Review of minibinder variants against a tellurium resistance protein

The target was a tellurium resistance protein from Sporomusaceae, possibly a single domain of it.

Target sequence: MSFFDKIDMTKKTKIPAAINLTKSGDSHAIDLTKKTGELRVNLQWDSTIEKKGMFSFLSKSTLDLDLGCMYRLKDGSQGVIQALGELFGSLSSSPYIALDKDDRTGLSADGENLRFTKMEALDFVIVFAYIYEGAPNWESAKGVVTVKQQNGADIIIRLDNPDKGKIMCGLIKIENKNQQLVVTKLERYFGGHKELDKAYGFGFNWTAGKK

Starting binder: SRERRIRELERKLRAVEERERHLERLAAEAGPDGDTSDDARDRDGRRKVYVPAGANAEYIARLRRQLAEARAQ

All structures and effects on binding described here were predicted by computation, and none was measured.

The first design carried Tyr50Trp in the binder's strand. The starting binder could not be placed reliably on the target, so the tyrosine's contacts were unknown. Predicted binding improved, and this became the running best. Trp50 lay against target His193, Lys194, Trp206, Thr207 and Ala208, and its backbone hydrogen-bonded to Gln82. The larger ring probably covered this patch well enough to anchor the strand.

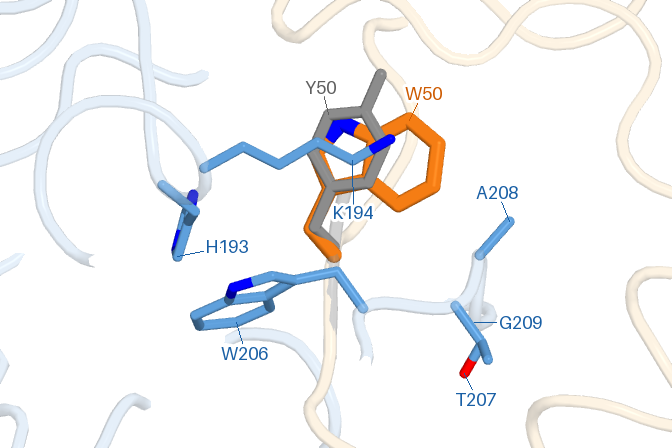
Tyr50Trp beside target His193, Lys194 and Trp206, with the old side chain gray, the new one orange and target residues blue. Dashes in these pictures mark polar contacts in a single prediction; only those that persist from model to model count as bonds in the text.

Arg47Asp changed a binder loop residue that had rested on target Tyr132 and Ile167 and hydrogen-bonded to the backbone of Ile131, Tyr132 and Gly134. Computed binding went down, and the edit was dropped. No reliable complex emerged. A short, charged side chain was probably a poor partner for the aromatic and aliphatic surface along arginine's stem.

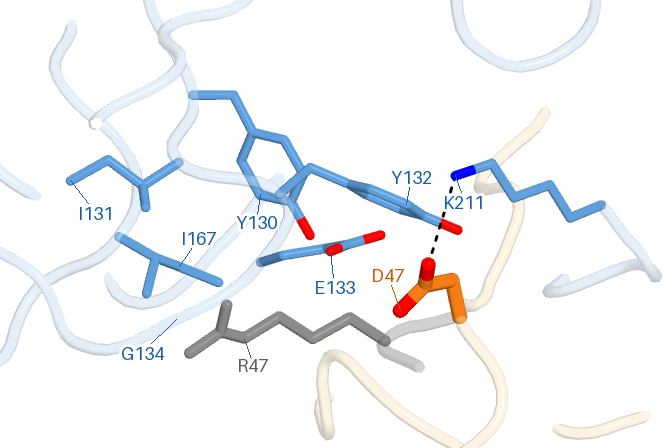
Arg47Asp with target Ile131, Tyr132, Gly134 and Ile167.

In the binder's first helix, Arg19Gln replaced a residue that only grazed target Tyr71. Predicted binding was essentially unchanged, so the running best stood. Glutamine was equally peripheral, which may explain the tolerance, although binder Tyr59 gained contact with target Gly76.

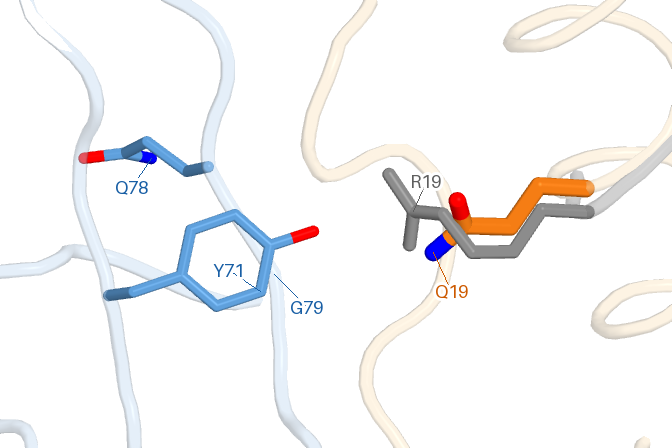
Arg19Gln near target Tyr71, Gln78 and Gly79.

Val51Ser altered a strand residue that had packed against target Leu87 and Thr207 and paired with the Thr207 backbone. The result was a predicted loss, and valine stayed. The binder no longer had a dependable placement, suggesting that the pairing relied on valine's nonpolar bulk or its preference for strands.

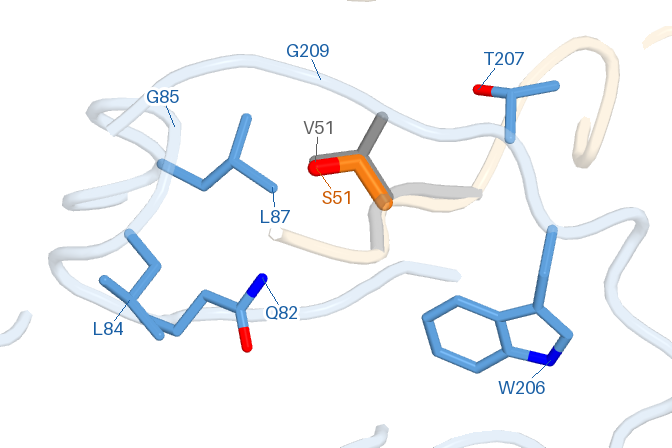
Val51Ser among target Leu84, Leu87, Trp206 and Thr207.

Asn56Arg, in the second helix, replaced a side chain hydrogen-bonded to the backbone of target Gln78. Computed binding held about level, and the edit was not kept. Arg56 merely brushed target Gly209. Binder Asp42 gained a salt bridge to target Lys211, while the first helix lost contacts with target Gly85 and Leu87. These changes may have offset each other.

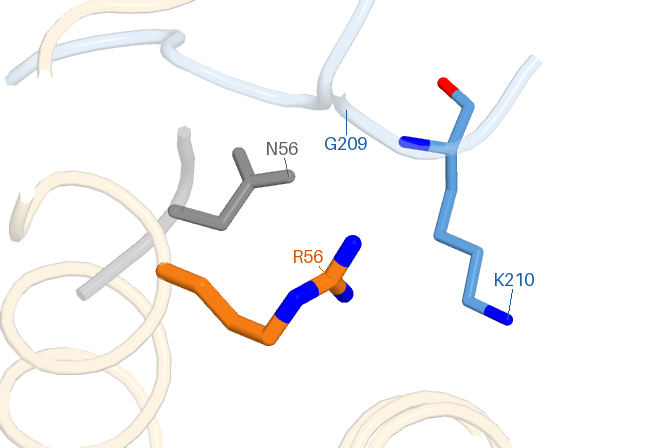
Asn56Arg near target Gly209 and Lys210, with the old binder laid onto the new pose.

His22Gln and Asn56Gln came together, replacing residues that had hydrogen-bonded to the target backbone at Gly85 and Gln78, respectively. Predicted affinity was about the same, and neither edit was carried forward. Gln22 bonded to target Lys210, and Gln56 took over the bond to Gly85. These polar contacts appeared to be exchangeable.

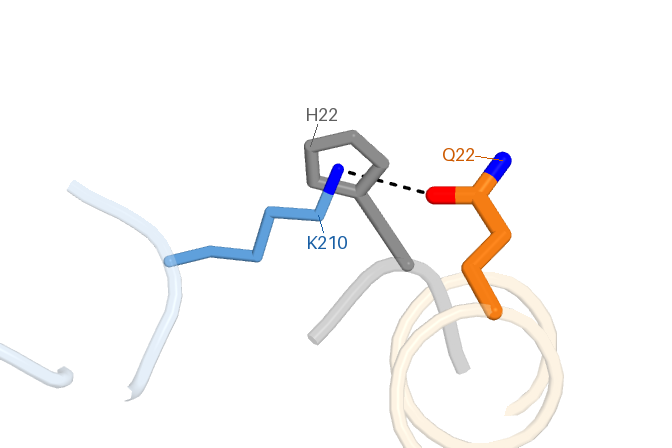
His22Gln beside target Lys210, with the old binder superimposed on the new pose.

Val51Ala returned to the valine that sat against target Leu87 and Thr207. This design was expected to be a weaker binder and was set aside. As with serine, its position on the target was uncertain. Since alanine is nonpolar, the likely shared cause was the loss of valine's branched side chain.

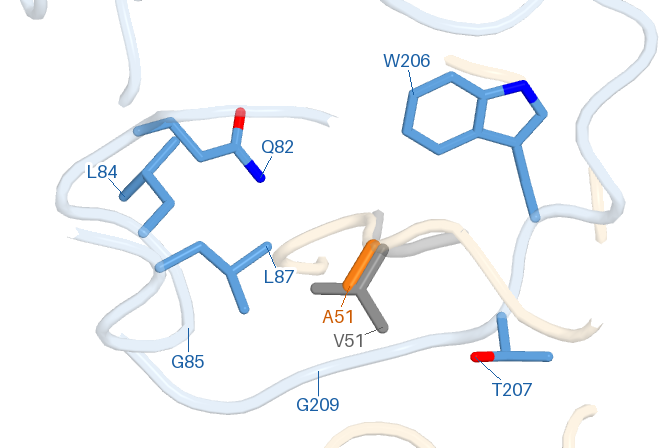
Val51Ala with target Leu84, Leu87, Trp206 and Thr207.

The next design combined Leu26Glu and Asp38Gln. Binder Leu26 had touched target Gly85, while Asp38, in a binder loop, had hydrogen-bonded to the target backbone from Gly192 to Glu195. Predicted binding was reduced, and both edits were discarded. The complex was too uncertain to give contacts. Either the charge added at position 26 or the charge removed at position 38 could have been responsible.

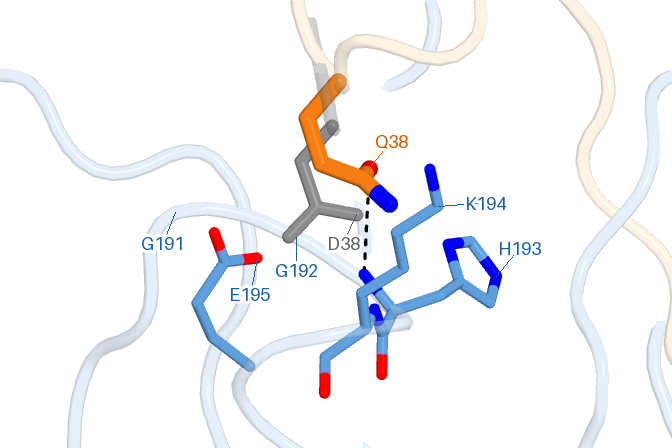
Asp38Gln beside target Gly191 through Glu195.

Leu23Val was paired with Asp39Gly. Leu23, in the first helix, had leaned on target Leu87, and the loop residue Asp39 had no consistent partner. There was a large predicted gain, and the design became the running best. Val23 only skimmed target Leu87, as Gly39 did Gly191. Backbone hydrogen bonds appeared from binder Leu26 to target Lys210 and from binder Ala55 to target Gln78. Glycine may have eased the loop around Asp38, or valine may have let the helix settle, but neither edit was tested alone.

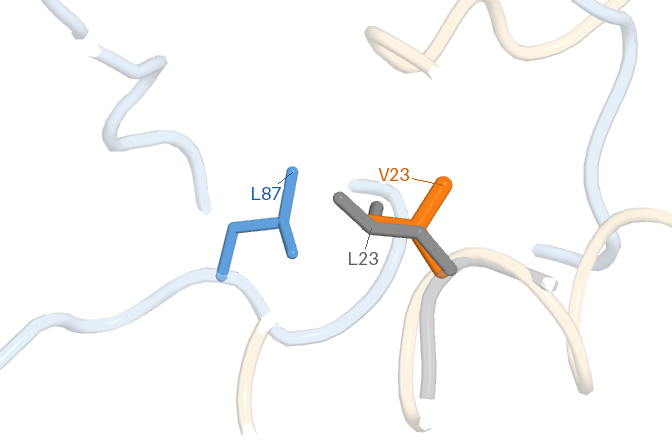
Leu23Val next to target Leu87.

Arg46Gln changed a loop residue lying against target Lys211, where the positive charges were close. Computed binding hardly moved, and arginine was retained. Gln46 made only glancing contact with target Tyr132, Glu133 and Lys211. Any relief from repulsion may have been balanced by lost packing.

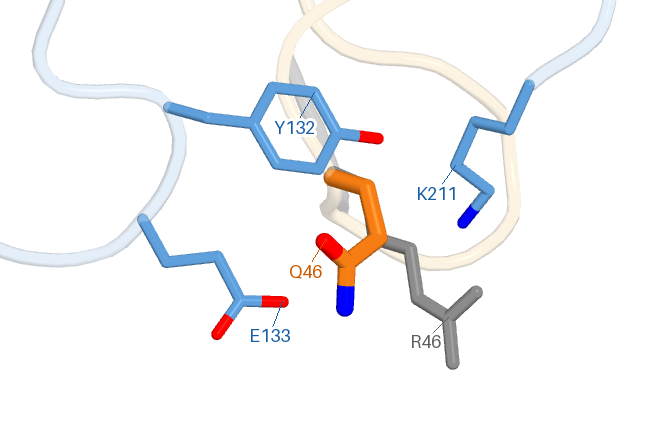
Arg46Gln with target Tyr132, Glu133 and Lys211.

Asp38Asn put an amide in place of the carboxylate that bonded to the target backbone from Gly192 to Glu195. Predicted affinity was much lower, and the edit was rejected. Asn38 remained against target Gly191 and Gly192 and hydrogen-bonded to Glu195, but the backbone bonds were gone. A target helix begins here, and the free NH groups at a helix start favor a negative charge. Aspartate probably capped it in a way neutral asparagine could not.

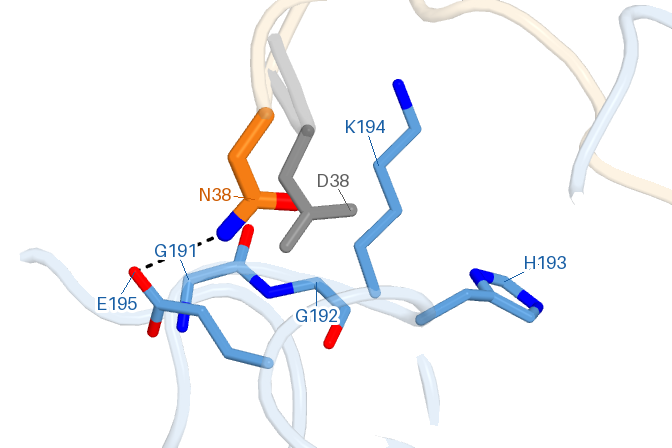
Asp38Asn alongside target Gly191 through Glu195.

Asp38Glu lengthened the side chain bonded to that same stretch of backbone. Predicted binding stayed about the same, and the running best kept aspartate. Glu38 preserved the bonds to the backbone of target Gly192, His193 and Lys194, supporting the inference that charge mattered more than length.

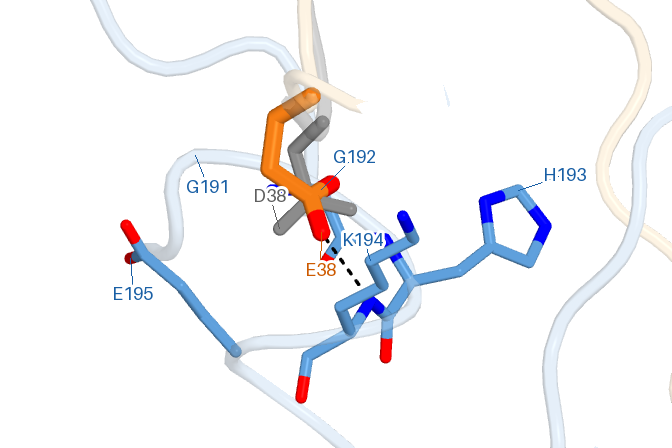
Asp38Glu alongside target Gly191 through Glu195.

Asn56Thr revisited the asparagine bonded to the backbone of target Gln78. Computed binding fell sharply, so asparagine remained. Thr56 had no lasting target contact, and binder His22 and Leu26 lost their hold on target Gly85, with Leu26 also losing its bond to Lys210. Arginine and glutamine had given up the Gln78 bond without a predicted penalty, though in an earlier running best, so that loss alone seemed insufficient. Threonine's branching near the backbone may have disturbed the second helix.

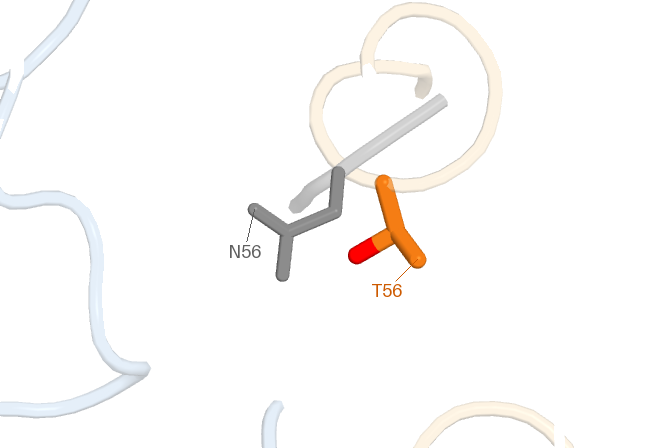
Asn56Thr, with the old binder laid onto the new pose and no target residue close enough to draw.

Lys48Phe replaced a loop residue that lightly touched target Tyr130, Tyr132 and Ala208. The design was expected to be a far weaker binder and was not kept. Phe48 packed against Ala208, but the binder shifted, and its first helix lost contacts with target Gly85 and Lys210. The rigid ring may not have fitted the original arrangement, although the sparse local contacts did not explain so large an effect.

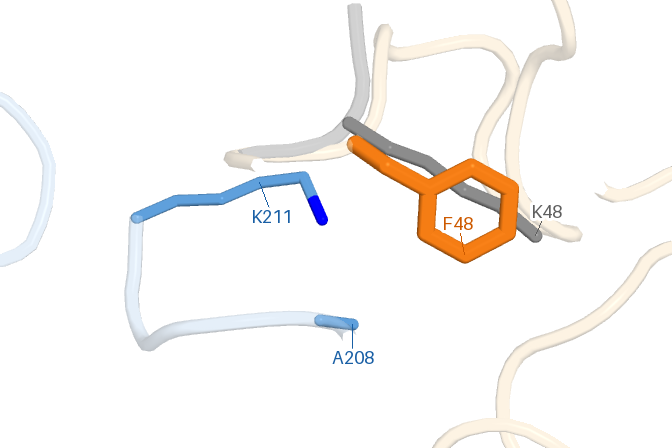
Lys48Phe near target Ala208 and Lys211.

Arg47Met replaced the arginine that lay on target Tyr132 and Ile167 and bonded to the backbone of Ile131, Tyr132 and Gly134. Predicted affinity was higher, making this the running best. Met47 nestled among target Leu84, Tyr130, Tyr132 and Ile167 and paired with the Tyr132 backbone, while binder Arg41 took over the old side chain's hydrogen bonds. Together with the aspartate result, this suggested a pocket suited to a long side chain with nonpolar surface.

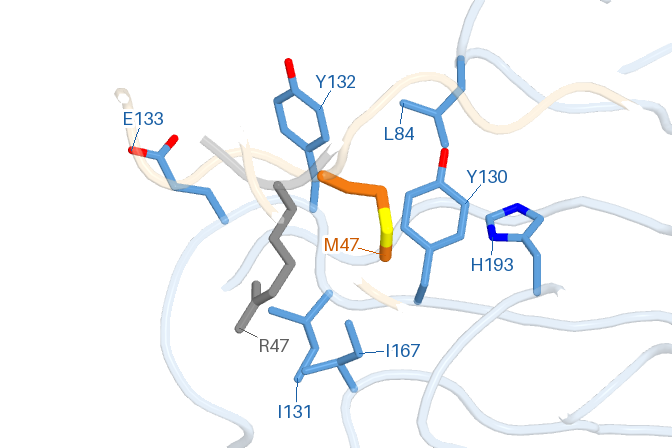
Arg47Met among target Leu84, Tyr130, Tyr132 and Ile167.

The best design overall carried Leu23Val, Asp39Gly, Arg47Met and Tyr50Trp, and was expected to be a far stronger binder than the start.

Final binder: SRERRIRELERKLRAVEERERHVERLAAEAGPDGDTSDGARDRDGRMKVWVPAGANAEYIARLRRQLAEARAQ

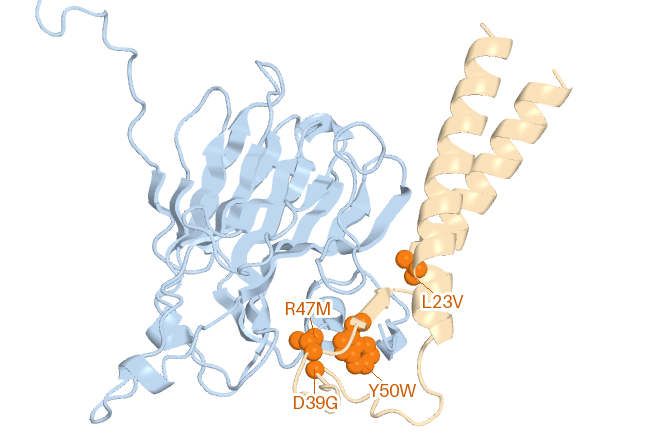
The whole final complex, with the target pale blue, the binder pale orange and side chains that differ from the start as orange spheres.

The predictions favored a binder strand whose Val49, Val51 and adjoining Ala53 paired with the backbone of target Gly209, Thr207 and Asn205. They preferred tryptophan at binder position 50, against target His193 and Trp206, and a branched nonpolar residue at 51. In the preceding loop, they favored methionine at 47 for the pocket around target Tyr132, and aspartate or glutamate at 38 for the helix start at target His193. Val23 and Gly39 were supported only as a pair.

Binder positions 19, 22 and 46 tolerated glutamine, and 56 tolerated long polar side chains. The choices to avoid, on these predictions, were a neutral amide at 38, aspartate at 47, phenylalanine at 48, a small side chain at 51 and threonine at 56.